Side-chain swaps in a nanobody against a gammaproteobacterial toxin

The nanobody covered a surface formed by the target's N-terminal strand, the start of the helix that follows it, and one face of a second helix. The target was a toxin from Gammaproteobacteria, possibly a single domain of a larger protein. All structures and all changes in binding described here were computed, and none was checked by experiment.

Target sequence: MARYKLSELAEEDLRLISAKTIEKWGLSQAKKYVSLLHETMIQIATTPTLGRNRPELFETARSFPAQKHIVYYWQTEAGIEVARILHQRMDVLIAFE

Starting nanobody: QVQLQESGGGLVQAGDSLRLSCAASGRTFSFNYMGWFRQAPGKEREFVAASAEVNIYADSVKGRFTISRNNAKNTVYLQMNSLKPEDTAVYYCVATIMEREPGSNSFYFDIYWGQGTQVTVSS

In silico complex, binder last:
Amino acid sequence: MARYKLSELAEEDLRLISAKTIEKWGLSQAKKYVSLLHETMIQIATTPTLGRNRPELFETARSFPAQKHIVYYWQTEAGIEVARILHQRMDVLIAFE
Amino acid sequence: QVQLQESGGGLVQAGDSLRLSCAASGRTFSFNYMGWFRQAPGKEREFVAASAEVNIYADSVKGRFTISRNNAKNTVYLQMNSLKPEDTAVYYCVATIMEREPGSNSFYFDIYWGQGTQVTVSS
């Protein structure tokens, strides 16, 4: 059994993604998009080494693309913890400060 | 505690159809997500289809595969039409449950996998 946990910031990221997608493409598309993000998080929770090492962000950081976003996470004993879910065009160093 | 049991796999010819079923047992919950992944020899497990708030599909199976769900029975079905040799894989059922961490606003998703059912499509 594996699991993934959303940090408070990742929960906020997901809320903003959902709200923006609803505004631009409607509720049905937002549900589809969020489900595809959940799908990707299942993949990386099952095989945490799929993501690229990102030590410039923090020592155990990894990243993996999900749709038009990138999931930033670290491996835990039971799976992963998601630090952020950021748009692929965002400057990640600014977002992590 | 939660067990997922797949059924309906087998050996078929290209162009045939199969229907997979996956039943959850152990306790009665409303899963926020039930779906299917598959793994071909030498490849990573890949997404096929899922039933959540809406149905989603991998591009490689759109128009050929249809997912459906019976929440009362905690069962998900995958109707696979127009099967191709490249659909040959072990098909795994997956389901998730959202959990709240006690004493916190954080939540996590527990991920349950079935043991898999073999689908083989001969040319």

Residues are numbered sequentially along each chain, not by an antibody scheme. In the starting model, the binder's CDR3 loop ran alongside the target's strand, with Phe107, Phe109 and Ile111 making backbone hydrogen bonds to target Leu6, Tyr4 and Ala2, respectively. CDR1, CDR2 and part of the framework lay against the target helix spanning Lys31 to Thr46. Each step was made on the best design so far and compared with it.

The first step, p.Phe109Asp in CDR3, made the modelled interaction far weaker. The phenylalanine had rested against target Tyr4 and His38, bridging strand and helix. Aspartate kept the backbone hydrogen bond and the contact with Tyr4 but no longer reached His38, which also lost its contacts with binder Tyr33 and Thr96. A small charged group was probably a poor substitute for a ring between two aromatic side chains, and the swap was dropped.

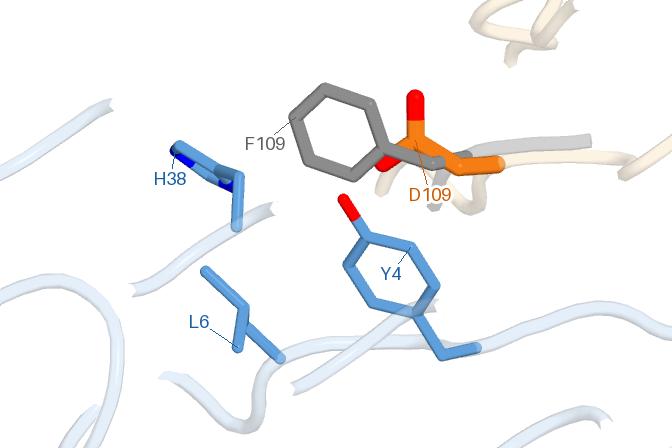
The p.Phe109Asp swap beside target Tyr4, Leu6 and His38, with the old side chain in gray, the new one in orange and target residues in blue. Here and below, any dashes link polar atoms that lie close in one sampled model; some don't hold up in repeat predictions, and the text doesn't count them.

With p.Ala52Ser in CDR2, the design was predicted to bind more tightly. Alanine had only grazed target Ser35, whereas serine formed a hydrogen bond with it. Adding a hydroxyl with little extra bulk plausibly suited this polar spot on the helix. This variant became the best design so far.

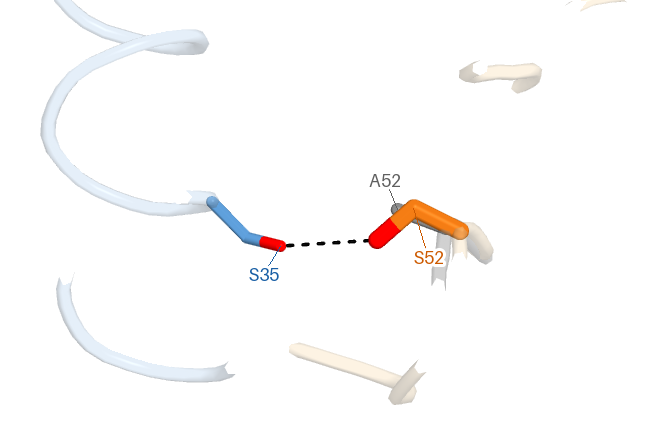
The p.Ala52Ser swap beside target Ser35.

The next swap, p.Ser106Asp in CDR3, was predicted to bind worse. Serine had lain loosely near target Lys5 through Glu8, and near Glu11. Aspartate made contact with Lys5 and Ser7, forming a salt bridge to the lysine and a hydrogen bond to the backbone of Glu8. These gains did not explain the result, although the cost of shedding water from a carboxylate near two glutamates may have outweighed them. Serine stayed.

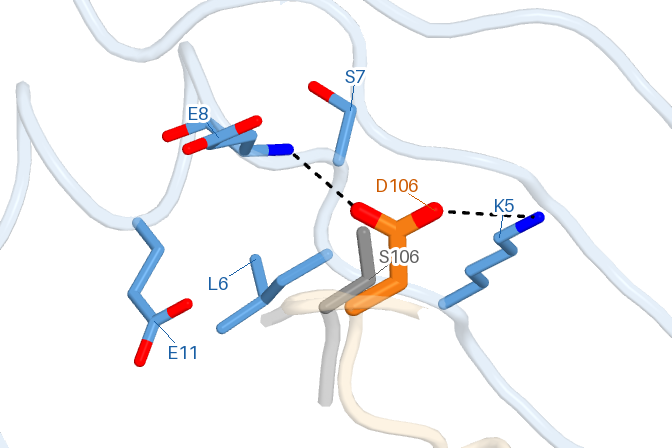
The p.Ser106Asp swap with target Lys5, Leu6, Ser7, Glu8 and Glu11.

In CDR1, p.Tyr33Ile left predicted binding about the same. Tyrosine had leaned on target His38 and Ile42, while the shorter isoleucine only brushed His38 and Glu39. Binder Ile56 and Ile111 gained contacts with target Glu39 and Tyr4, respectively, but Thr96 lost its hydrogen bond and packing with His38. Gains and losses may have cancelled, and the swap was not adopted at this step.

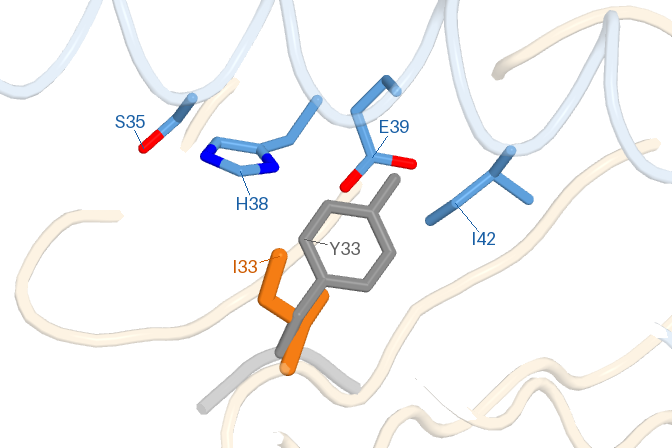
The p.Tyr33Ile swap with target Ser35, His38, Glu39 and Ile42.

The fifth step, p.Phe107Tyr in CDR3, made no appreciable difference to the modelled interaction. Phenylalanine had lain against target Glu11 and hydrogen-bonded to it through its own backbone. Tyrosine lost these contacts but preserved the backbone pairing with target Leu6, suggesting that the ring's contact with Glu11 contributed little. The design was left unchanged.

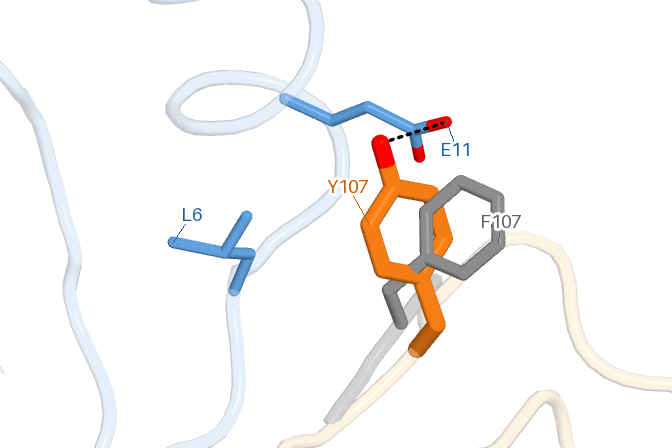
The p.Phe107Tyr swap with target Leu6 and Glu11.

Two swaps were then made together, p.Ile56Val in CDR2 and p.Phe107Asp in CDR3, and the modelled interaction got stronger. Valine covered the same target residues as isoleucine: Lys32, Ser35 and Leu36. Aspartate kept the backbone hydrogen bonds to target Leu6 and Glu11, but replaced the ring's packing with a negative charge close to that glutamate. Elsewhere, binder Ile111 gained contact with target Tyr4, while Ser52 lost its hydrogen bond to Ser35 and Thr96 its packing against His38. These contacts gave no clear reason for the gain, and neither swap could be credited alone. Both were carried forward.

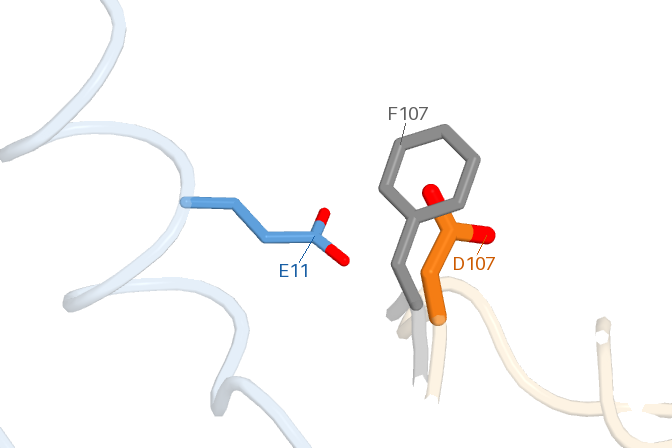
The p.Phe107Asp swap beside target Glu11.

Predicted binding held steady after p.Asn105Val in CDR3. Asparagine and valine both rested against target Glu8, so this contact appeared not to need a polar side chain. Asparagine was retained.

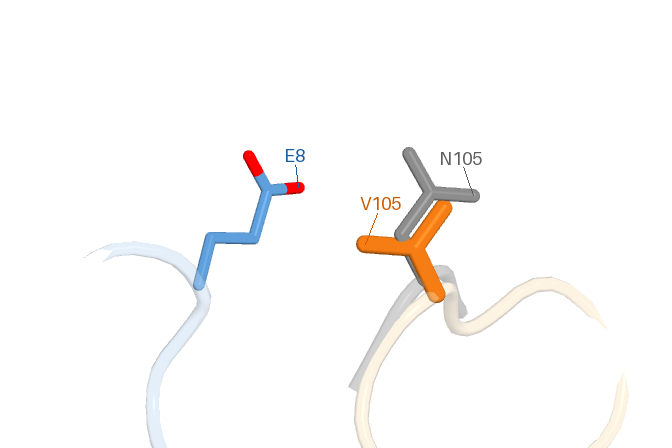
The p.Asn105Val swap beside target Glu8.

The eighth step combined p.Ser52Val in CDR2 with p.Tyr108Leu in CDR3, and the design was predicted to bind more weakly. Valine, like the serine in the best design so far, made only marginal contact with target Ser35. Leucine took over the tyrosine's contacts with target Arg3 and Lys5. Binder Ser106 gained contact with Lys5, and framework Phe37 lost contact with target Gln43. Losing either the serine hydroxyl or the aromatic ring could have been responsible, and both swaps were discarded.

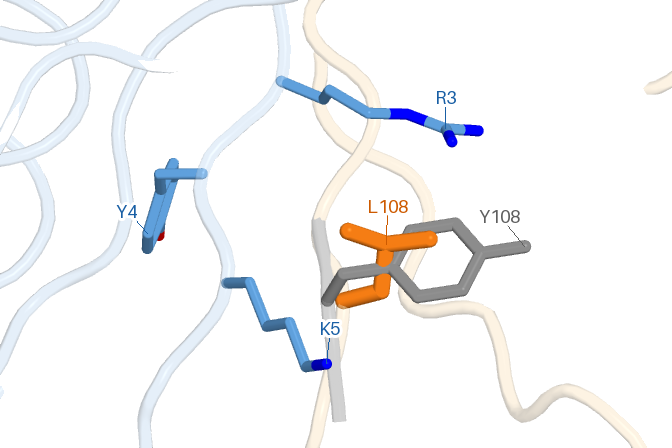
The p.Tyr108Leu swap with target Arg3, Tyr4 and Lys5.

When p.Tyr33Ile was tried again, now alongside Val56 and Asp107, the design was predicted to bind better. The tyrosine's packing against target His38 and Ile42 gave way to glancing contacts with His38, Glu39 and Ile42, which did not in themselves explain a gain. One difference from the earlier attempt was that binder Thr96 had already lost its packing against His38, so there may have been less to give up. The value of this swap evidently depended on the rest of the design, and the variant became the best design so far.

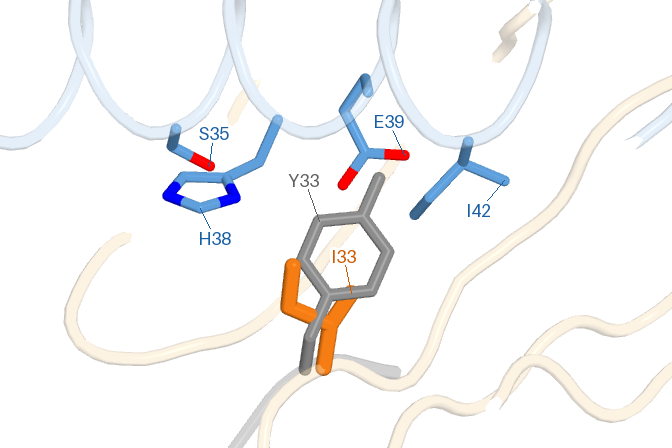
The p.Tyr33Ile swap in the updated design, with target Ser35, His38, Glu39 and Ile42.

Made on its own, p.Tyr108Leu left the modelled interaction far weaker. Tyrosine had lain against target Arg3 and Lys5, but the nanobody now adopted a different pose, with leucine against target Val34 and His38. A flat ring can spread across the long side chains of arginine and lysine, and may have helped hold CDR3 along the strand. Leucine had managed the original contacts in the eighth step, so it seemed a less dependable anchor rather than an impossible fit. Tyrosine was kept.

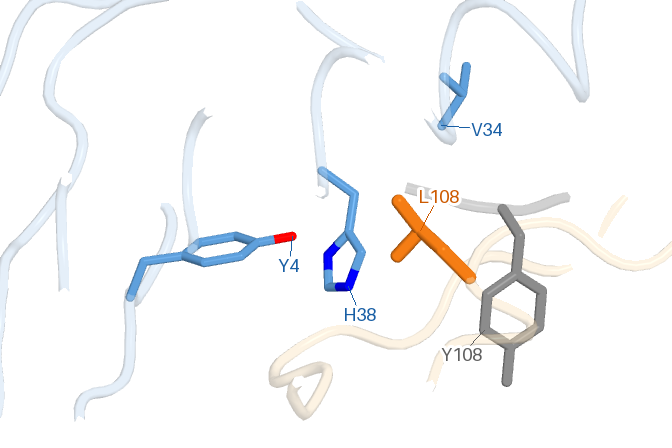
The p.Tyr108Leu swap with target Tyr4, Val34 and His38, the old binder laid onto the new pose.

At the same position, p.Tyr108Lys was predicted to bind far worse. The pose again changed, and lysine made no consistent contact with the target. Besides removing the ring, the swap put a positive charge at a position that had faced target Arg3 and Lys5, where it would probably be repelled. It was not carried forward.

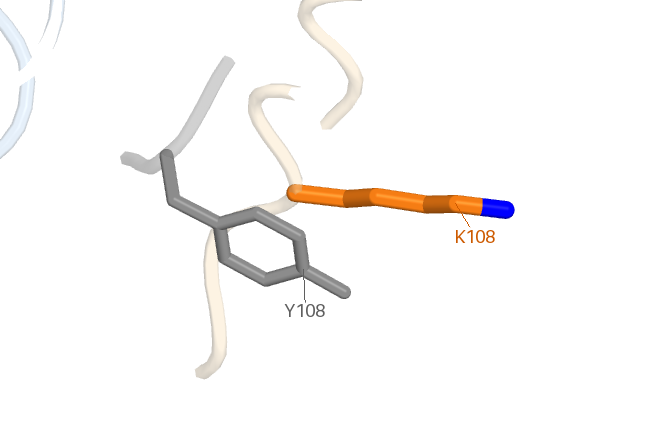
The p.Tyr108Lys swap, with the old binder laid onto the new pose and no target residue near enough to be drawn.

The twelfth step, p.Asp110Gln in CDR3, had little effect on predicted binding. Aspartate had touched target Met1 and formed a salt bridge with Arg3, whereas glutamine hydrogen-bonded to the backbone of Ala2. Further along the loop, binder Asn105 lost its packing against Glu8, and Ser106 and Asp107 lost their hydrogen bonds to the backbone of Leu6. The salt bridge thus appeared replaceable, though the contacts did not show why so much loosening was tolerated. Aspartate remained.

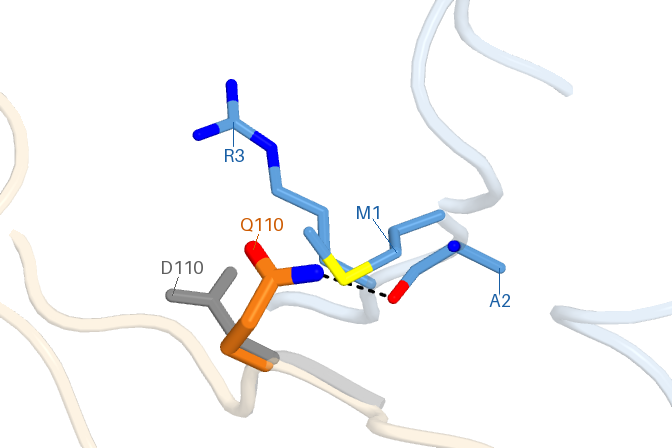
The p.Asp110Gln swap with target Met1, Ala2 and Arg3.

With p.Asn105Ser, the modelled interaction was essentially unchanged. In the best design so far, asparagine both hydrogen-bonded to target Glu8 and lay against it; serine kept only the hydrogen bond. Together with the valine result, this suggested a permissive position at the edge of the interface. The swap was set aside.

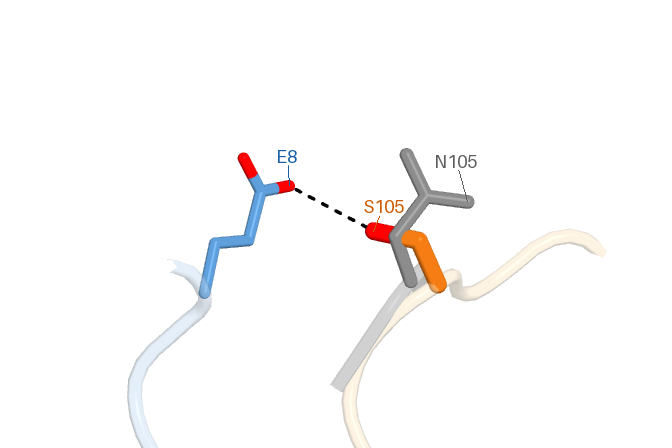
The p.Asn105Ser swap beside target Glu8.

After p.Ile111Met in CDR3, the modelled interaction got weaker. Isoleucine had sat between strand and helix, against target Ala2, Arg3, Tyr4 and Ile42. Methionine kept the backbone pairing with Ala2 and reached Ala45, but gave up Arg3, while framework Trp113 lost contact with target Thr46. The longer, more flexible chain may have disturbed its neighbour, and it lacked the β-branching that suits a strand. Isoleucine was retained.

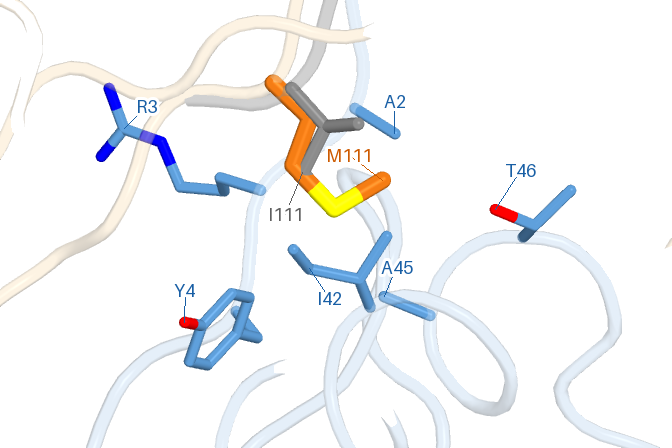
The p.Ile111Met swap with target Ala2, Arg3, Tyr4, Ile42, Ala45 and Thr46.

The design carrying p.Thr96Ala in CDR3 was predicted to bind about as well as before. Threonine had pressed against target Ile42, which alanine scarcely reached, and binder Phe109 and Ile111 lost contact with target Leu6 and Arg3, respectively. Ile42 may have been adequately covered by other binder residues. The swap was not taken up.

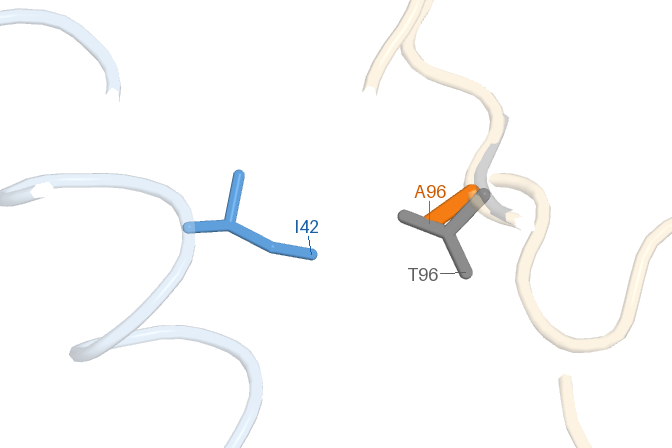
The p.Thr96Ala swap beside target Ile42.

In CDR2, p.Asn55Thr neither strengthened nor weakened the modelled interaction appreciably. Both side chains only skimmed target Lys32, consistent with a peripheral position. A salt bridge appeared between binder Glu101 and target Lys5 without evident benefit, and asparagine stayed.

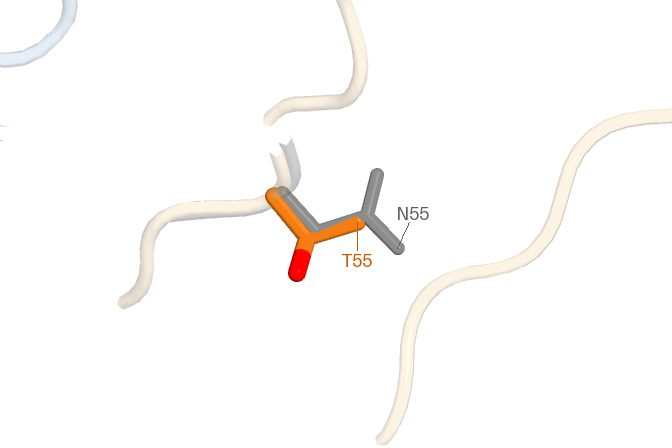
The p.Asn55Thr swap, with no target residue close enough to be drawn.

The best design overall came from the ninth step and carried p.Tyr33Ile, p.Ala52Ser, p.Ile56Val and p.Phe107Asp. It was predicted to bind far better than the starting nanobody, and its interface was modelled with confidence.

Final nanobody: QVQLQESGGGLVQAGDSLRLSCAASGRTFSFNIMGWFRQAPGKEREFVAASSEVNVYADSVKGRFTISRNNAKNTVYLQMNSLKPEDTAVYYCVATIMEREPGSNSDYFDIYWGQGTQVTVSS

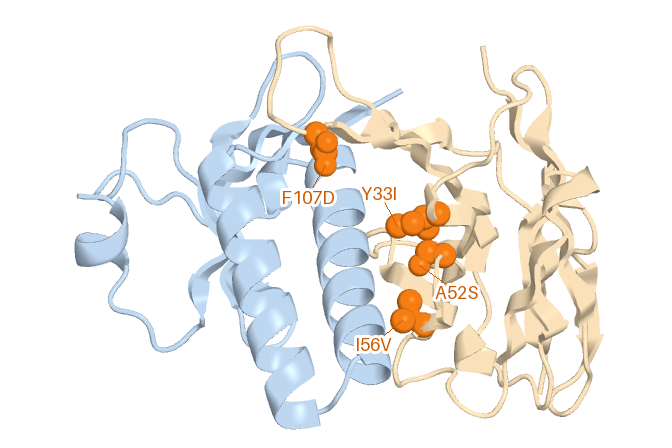
The whole final complex, with the target in pale blue, the binder in pale orange and the side chains that differ from the start as orange spheres.

Overall, the predictions favored a binder whose CDR3 paired with the target strand at Ala2, Tyr4 and Leu6 and offered the right shapes beside it: an aromatic ring at binder position 108 across target Arg3 and Lys5, another at 109 between Tyr4 and His38, and a branched hydrophobic residue at 111 against Tyr4 and Ile42. Along the helix, they favored retaining the framework aromatics Phe37, Phe47 and Trp113, which covered the stretch from target Leu36 to Thr46, though these were never varied. They also favored a small hydroxyl side chain at binder position 52, even though its hydrogen bond did not persist, and isoleucine at 33 once Val56 and Asp107, beneficial as a pair, were present. Binder positions 55, 96, 105 and 110 tolerated the swaps tried. The changes to avoid, by these predictions, were leucine or lysine at 108, aspartate at 109, methionine at 111, and aspartate at 106, where even a new salt bridge came with weaker modelled binding.